Designing a minibinder against a bacterial RimJ/RimL family protein N-acetyltransferase

Target sequence: MQVPVLTTERLELVSLSKDFLAASLAGERARAEQLGGFELPREWPGTHAPLLRMRLEDLEGDASLQPWLLRALVRPGAGRLMVGYVNFHGAPDERGAVELGYEVFPEHRRQGYAWETVRAVMAWAQREHGIRHFVASVSPGNAPSLAMVRKLGFTRTGSRWDEVDGEELVFEHVTG

Starting binder: MSEEEKEMLERYEELYELVKEFLEEAAKISPEEYKELEKEHEEDLDEFVELAFYFGDYFKGEER

Structure prediction before any mutation:
């Protein structure tokens, strides 16, 4: 069963299938573009290979996870260029919470794409799955992500240690 | 870019560095201690958010 495309004001959020992830990791660019229906950034998967590998393993273990996992941010029209990605880190956990992950690629930043994307996937999770509990983390080296969580009304609930970034702040929001 | 927007960008870049320092300190304290630190910096944090959204400068959340 195909995972439906989500739309925002300016973007299509296209779910990335197991076959797309495998083709990307194998360096089969033309096949990945054919499977996704959009143009990949020049260096794909590039530094994202570990993330793609992780999501591929998730899907190999449980195909029903796909709606929660990676979606490409695609600008419609001629070219249909992938400008970033969004996912939850998995299906809802034992608390019913999902954690946001996203990136707008450097060439496409400062246009508000991340805001409309995050709003759209949160609305989808609320509408389609009754999700009321959202998590996001903030690395000190990523000051703009603080702006996102504060604008969304998230509150600080804890921390997480990361070997690359050190201590990260954990923010959460419960709707309704 | 207007002169006003240039001044806003300069202020945003100044706040950006202050917020990085804030986050480095905040990461080392409890959520309860965070509330106090956040209140101390509330005006700067609110201005930072306003300017970040004005410039659309929010591009990456952490991945796992």
């Amino acid at each position: 069963m195909q995972v439906p495309v989500l739309t925002t004001e300016r973007l299509e959020l296209v779910s990335l299938s197991k076959d797309f992830l495998a083709a990307s990791l194998a360096g089969e660019r033309a096949r990945a573009e054919q499977l996704g229906g959009f143009e990949l950034p020049r260096e794909w998967p590039g530094t994202h290979a570990p993330l793609l590998r992780m999501r591929l393993e998730d899907l190999e273990g449980d195909a029903s996870l796909q709606p929660w996992l990676l979606r490409a941010l695609v600008r419609p029209g001629a070219g249909r260029l992938m400008v970033g990605y969004v996912n939850f880190h998995g299906a809802p956990d034992e608390r019913g919470a999902v954690e946001l992950g996203y990136e707008v690629f450097p060439e496409h930043r400062r246009q508000g794409y991340a805001w409309e994307t995050v709003r759209a996937v949160m609305a989808w999770a609320q509408r389609e799955h009754g999700i009321r509990h959202f998590v996001a983390s903030v690395s000190p080296g990523n000051a703009p992500s603080l702006a996102m969580v504060r604008k969304l009304g998230f509150t600080r609930t804890g921390s997480r240690w990361d070997e690359v970034d050190g201590e990260e702040l954990v923010f959460e929001h419960v709707t309704g | 870019m207007s002169e006003e927007e240039k001044e806003m960008l300069e202020r945003y870049e100044e706040l950006y560095e202050l917020v990085k320092e804030f986050l480095e300190e905040a990461a080392k304290i409890s959520p309860e201690e965070y509330k106090e630190l956040e209140k101390e910096h509330e005006e700067d944090l609110d201005e930072f958010v306003e300017l970040a959204f004005y410039f659309g400068d929010y591009f990456k959340g952490e991945e796992r």

All structures and binding outcomes described here are computational predictions, not measurements.

The first design mutates the binder with A27V and Y58L, and is predicted to improve binding. Ala27, in the first helix, lies against target Glu167 and Leu169; valine also reaches Pro140 and Glu168. In the binder's tail, Tyr58 rests on target Gly112, Ala114, Trp115 and Met148, whereas leucine settles on Ala147 and Met148. Branched nonpolar side chains may fit these surfaces better, though either mutation could be responsible. Both are kept, making this the current lead.

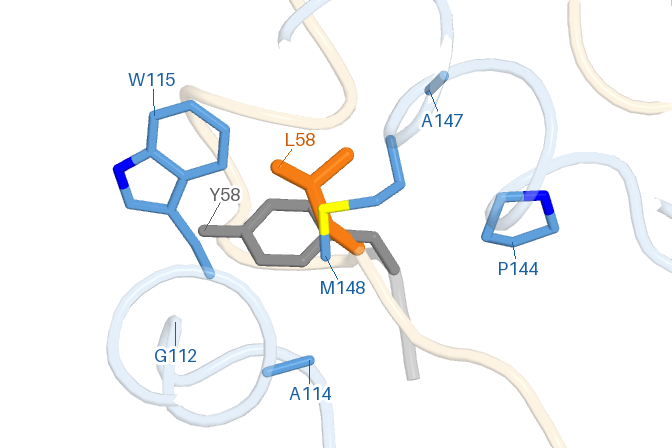
Y58L near target Trp115, Ala147 and Met148, with the old side chain gray, the new one orange and target residues blue. Throughout, dashed lines are the polar contacts of just the one model drawn; the description keeps to bonds found in a majority of the models.

Y34E and L45E, both in the second helix, are predicted to impair binding severely. In the current lead, Tyr34 covers target Arg156, Leu169 and Phe171, and Leu45 leans on target Arg150. The variant cannot be placed reliably, so its contacts are unknown. Putting charges where nonpolar surfaces meet is a plausible cause.

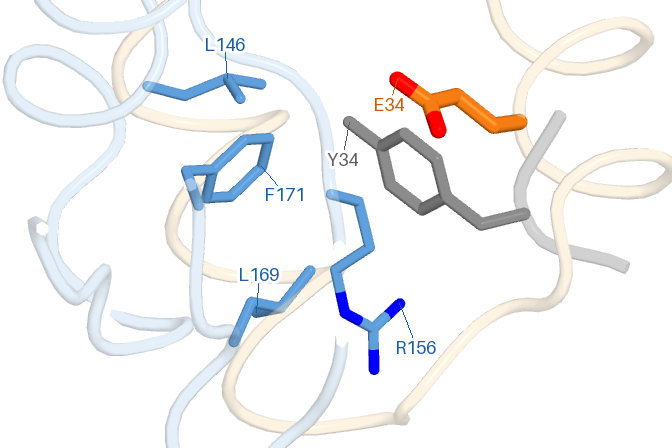
Y34E laid onto the earlier pose, near target Arg156, Leu169 and Phe171.

With A26Y and V49E, the predicted effect is negative. The backbone of Ala26 hydrogen-bonds to target Arg156, which tyrosine only grazes. Glu49 retains valine's contacts with target Ala147 and Lys151 and forms a salt bridge with Arg150, but binder Phe22 loses target Leu146 and binder Leu23 loses target Val138. The new charge pair may not repay the disturbed packing.

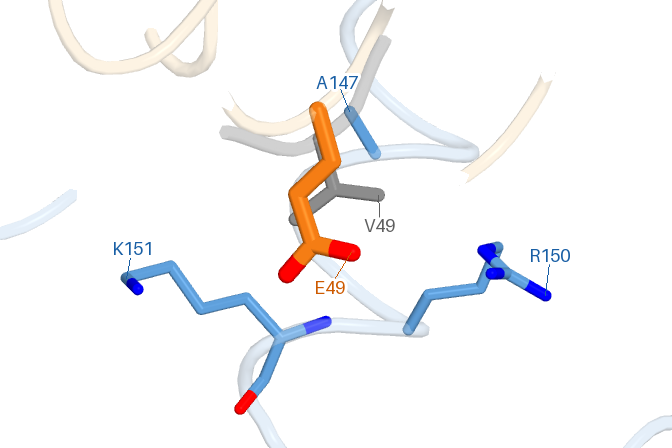
V49E beside target Ala147, Arg150 and Lys151.

E13R with F53M leaves predicted binding about the same. Position 13 has no lasting target contact with either charge. Methionine, flexible and nonpolar, lies against target Trp115 and Lys151 as Phe53 does, so a ring seems unnecessary here. The current lead stays.

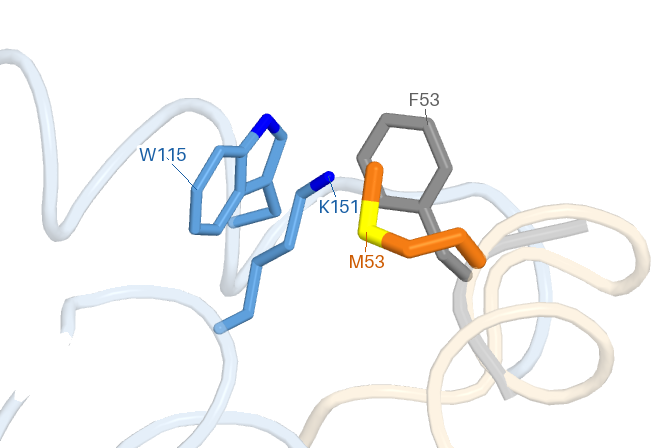
F53M beside target Trp115 and Lys151.

L45Q and R64T come out level in the prediction. Glutamine preserves leucine's packing against target Arg150 and adds a hydrogen bond to it. At the tail's tip, Arg64 packs and hydrogen-bonds against target His89, while threonine merely brushes that area. Neither is retained.

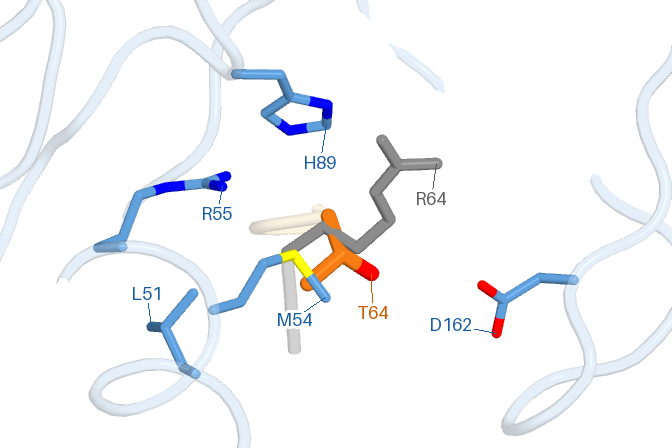
R64T near target Met54, Arg55, His89 and Asp162.

For K20Y and F59Y, the predicted effect is neutral. Tyr20 rests on target Gly141, which lysine only skims. Tyr59 keeps phenylalanine's contacts with target Arg109 and Pro144, so its hydroxyl appears to add little.

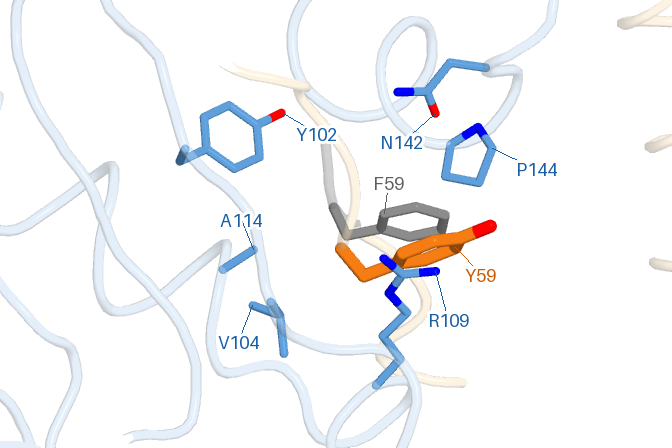
F59Y near target Arg109 and Pro144.

E38D and K60E are predicted to make little difference. The shorter Asp38 maintains the salt bridge to target Arg150. Lys60 lies against target Tyr102 and Ser145 and hydrogen-bonds to the backbone of Ser137; Glu60 instead makes a backbone hydrogen bond with Asn142. The tail seems able to exchange partners cheaply.

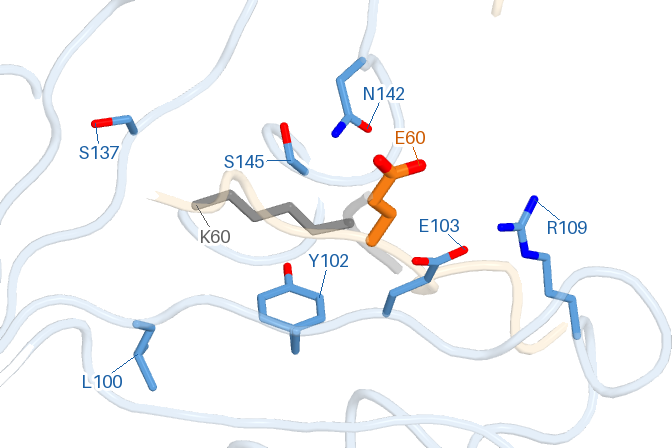
K60E near target Tyr102, Ser137, Asn142 and Ser145.

The design carrying E13K and E63K ties with the current lead in the prediction. Position 13 again finds no steady partner. Glu63 has only glancing contacts, and lysine gains packing on target Tyr85 and a backbone hydrogen bond with His89, without evident benefit.

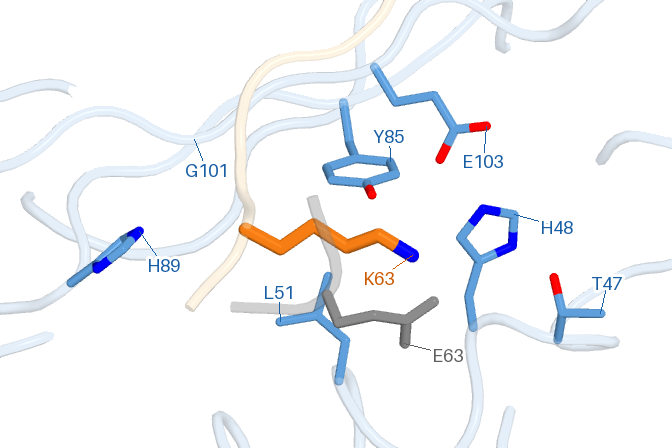
E63K near target Tyr85 and His89.

Combining F22E with A26Y has a strongly negative predicted effect. Phe22 rests on target Leu146, whereas glutamate pairs with Arg150. Tyr26 keeps the backbone bond to target Arg156 and spreads over Val149, Arg150 and Phe171. The binder shifts, however, and its Tyr16, Val19 and Leu23 lose target Pro144, Ala143 and Val138, respectively. Both designs containing Tyr26 fall behind, suggesting that a large ring here unsettles the first helix, although it is never tested alone.

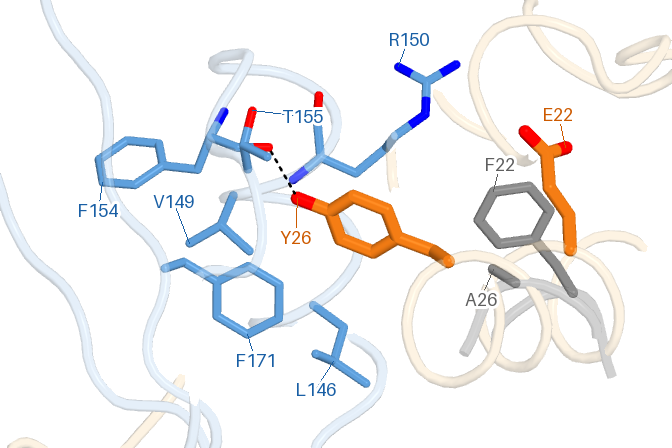
A26Y and F22E near target Leu146, Arg150 and Phe171, with the old binder laid onto the new pose.

H41N with K60E is predicted to leave binding essentially unchanged. Neither histidine nor asparagine at 41 holds a target contact. Glu60 again gives up lysine's partners, this time for target Arg109. That one mutation adopts different contacts suggests a loosely positioned tail.

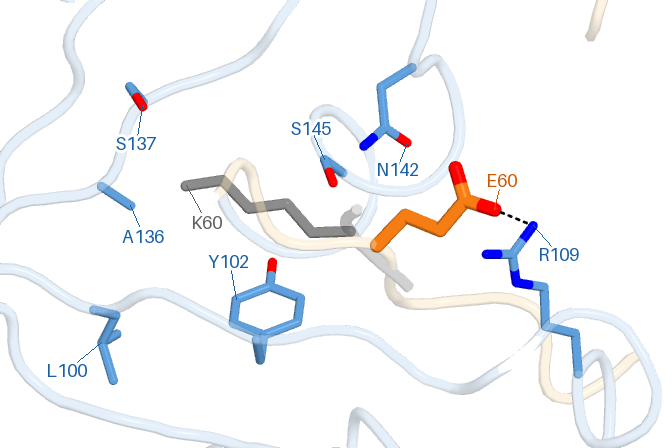
K60E near target Tyr102, Arg109 and Ser145.

V27K and K60D also have a neutral predicted effect. Lys27 keeps valine's contacts with target Pro140, Glu167 and Leu169 but not Glu168; its hydrocarbon stem probably supplies similar packing. Asp60 trades lysine's contacts for a backbone hydrogen bond with target Asn142. Neither is carried forward.

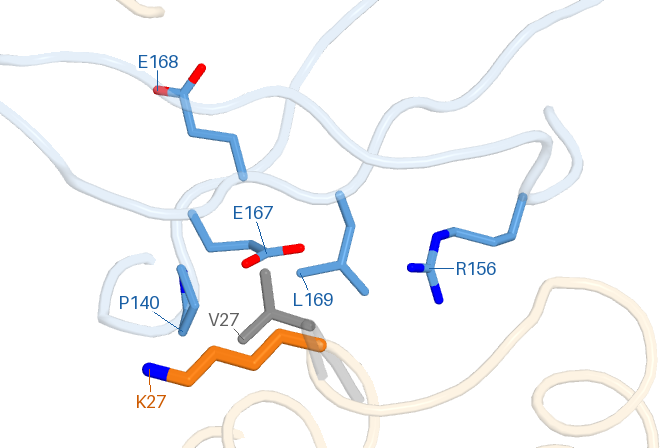
V27K beside target Pro140, Glu167 and Leu169.

P31F and E63D come out about even in the prediction. Pro31, early in the second helix, meets target Arg156 and Thr157, while phenylalanine keeps only Arg156. Asp63 goes beyond glutamate's light contacts to rest on target Gly101, but approaches the like-charged Asp165. Small gains and losses may cancel.

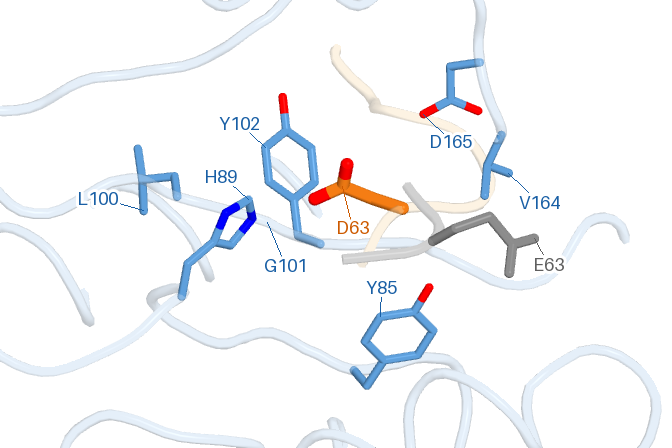
E63D near target Gly101 and Asp165.

The pair L23Y and E62M comes out behind in the prediction. Leu23 fits among target Val138, Pro140, Leu146 and Leu169. Tyrosine loses Val138, and nearby binder Val19 and Phe22 lose target Ala143 and Leu146. Met62 exchanges glutamate's hydrogen bonds with target Tyr85 and His89 for packing on Leu100, Tyr102, Ala136 and Val138. Crowding at 23 is a possible explanation, but the rearranged tail could also contribute.

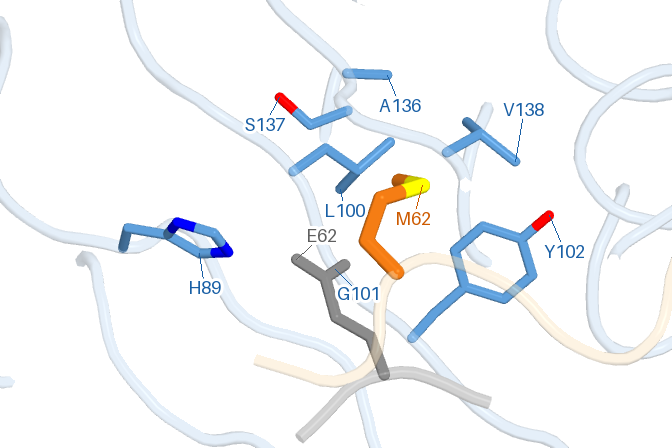
E62M near target Leu100, Tyr102, Ala136 and Val138.

Y34Q together with E38Y is predicted to impair binding greatly. The mutations remove the ring lying on target Arg156, Leu169 and Phe171 and the acid paired with Arg150, and no dependable binding position emerges. Both designs that replace Tyr34 end this way, which points to its importance, though each has another mutation.

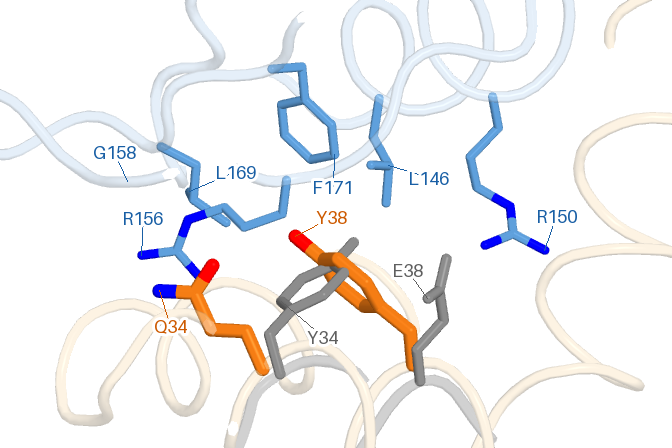
Y34Q and E38Y laid onto the earlier pose, near target Arg150, Arg156, Leu169 and Phe171.

With Y16L and R64V, predicted binding hardly changes. Leu16 keeps tyrosine's contact with target Pro144 but loses Ala143, which binder Leu23 picks up. Val64 only brushes target Met54 and His89, again suggesting that arginine's hold on His89 is dispensable.

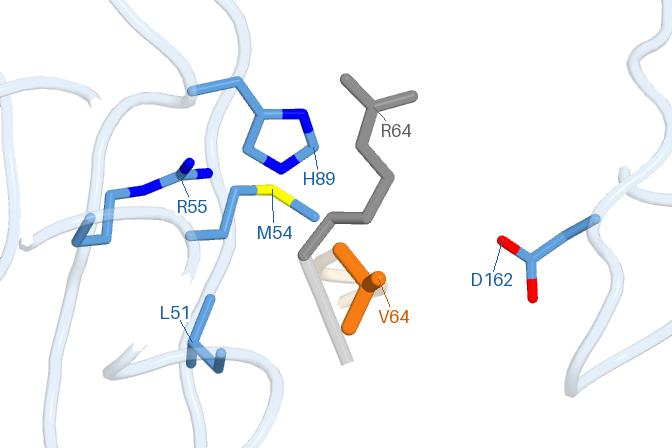
R64V near target Met54 and His89.

V49Q and F59G come out ahead in the prediction. Glutamine retains valine's packing on target Ala147, Arg150 and Lys151 and adds a hydrogen bond to Arg150. Gly59 gives up phenylalanine's contacts with target Arg109 and Pro144 and forms a backbone hydrogen bond with Val104. The extra bond at 49 or a more pliable tail could explain the gain. Both mutations enter the current lead.

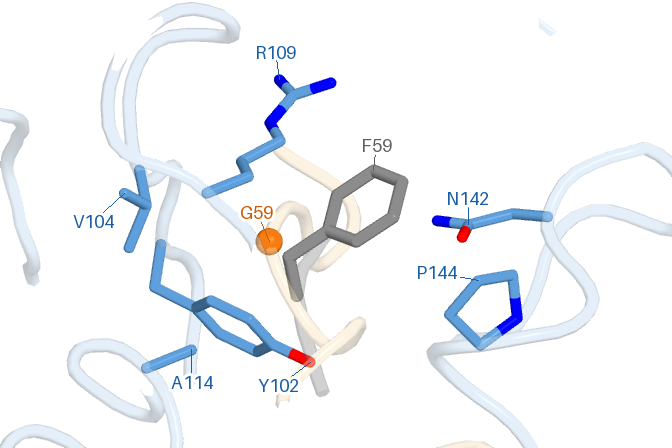
F59G near target Val104, Arg109 and Pro144.

For L23A and F53L, the predicted effect is roughly neutral. Ala23 keeps only target Pro140 of leucine's partners, and Leu53 keeps target Lys151 while losing Trp115 and Ala147. Binder Gly56 gains backbone bonds to target Gln111 and Gly112, but the contacts do not fully explain why so much lost packing is tolerated. The current lead stands.

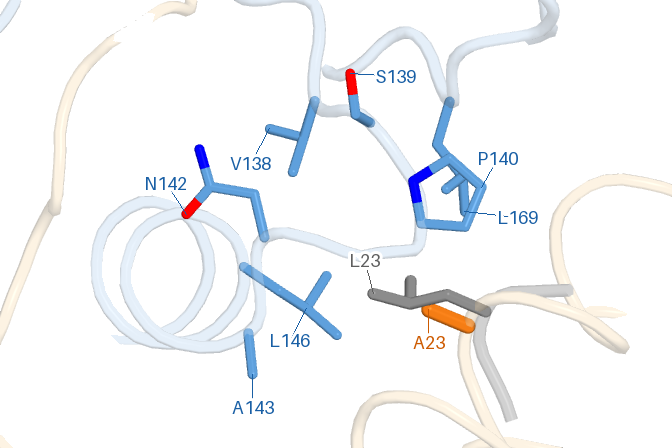
L23A near target Val138, Pro140, Leu146 and Leu169.

D46W and Q49W come out far behind in the prediction. Trp46 forfeits aspartate's salt bridge with target Arg150 and finds no steady replacement. Trp49 lies on target Leu146, Ala147 and Arg150 without glutamine's hydrogen bond, while binder Tyr16 and Val19 leave target Ala143. The rings probably both deprive Arg150 of polar partners and displace the binder.

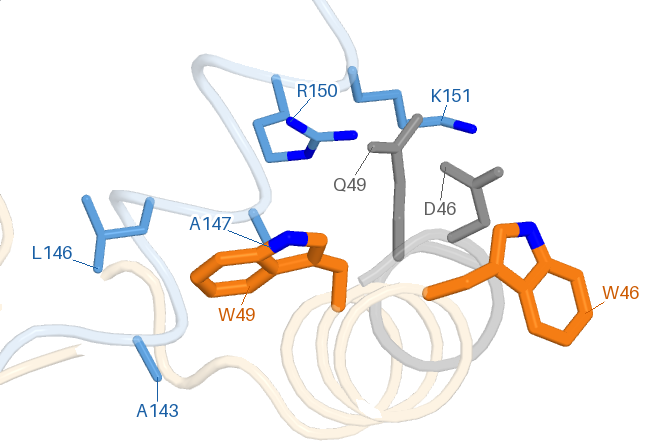
Q49W and D46W near target Leu146, Ala147 and Arg150.

With D57A and K60D, the predicted effect is positive. Ala57 surrenders aspartate's salt bridge with target Arg110. Asp60 leaves lysine's current partners, target Glu103 and Asn142, to lie against Arg109 and hydrogen-bond to the backbone of Arg110. Binder Gly56 moves its backbone bonding from target Arg110 to Gln111 and Gly112. Acids at 60 appeared in earlier neutral designs, so the gain may depend on Ala57 or Gly59 letting the tail resettle. Both mutations are kept.

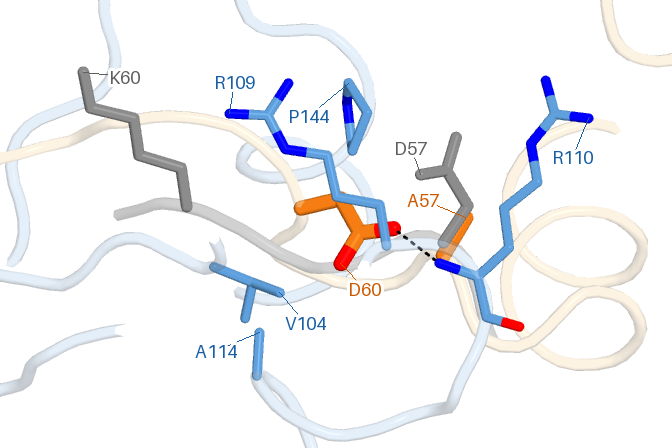
K60D and D57A near target Arg109 and Arg110, with the old binder laid onto the new pose.

The best design thus carries A27V, V49Q, D57A, Y58L, F59G and K60D. It comes out far ahead of the starting binder in the prediction, with a confidently modelled interface.

Final binder: MSEEEKEMLERYEELYELVKEFLEEAVKISPEEYKELEKEHEEDLDEFQELAFYFGALGDGEER

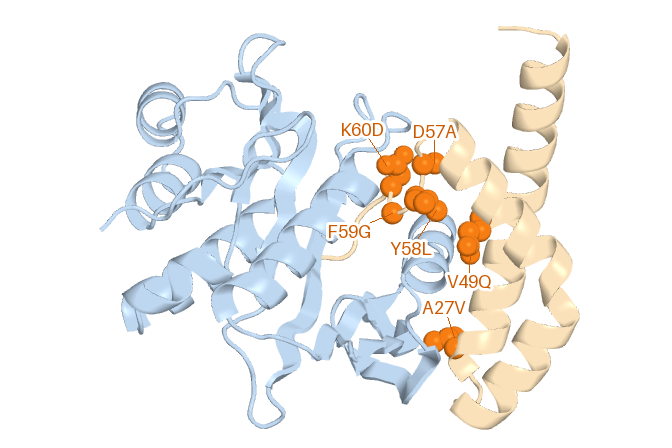
The final complex, with the target pale blue, the binder pale orange and side chains that differ from the start as orange spheres.

The predictions favor a binder that covers the target's nonpolar surface around Pro140, Ala143, Pro144, Leu146, Leu169 and Phe171. On the binder, this means retaining aromatic Tyr34 and Phe22, a small residue at 26, leucine or something smaller at 23, and a side chain such as valine at 27. Phe48 also covers this surface but is untested. Target Arg150 appears to want polar partners: acids at binder positions 38 and 46 and glutamine at 49. Near target Trp115 and Met148, the favored designs have a nonpolar residue at 53 and leucine at 58. They continue with Ala57, Gly59 and Asp60 in a tail held largely by backbone hydrogen bonds, while positions 13, 41, 63 and 64 tolerate the changes tried.

The predictions argue against large rings at 23, 26, 46 and 49, polar replacements for Phe22 or Tyr34, and salt bridges gained at the expense of helix packing. Because every mutation was tested with a partner, these preferences for individual positions remain inferences.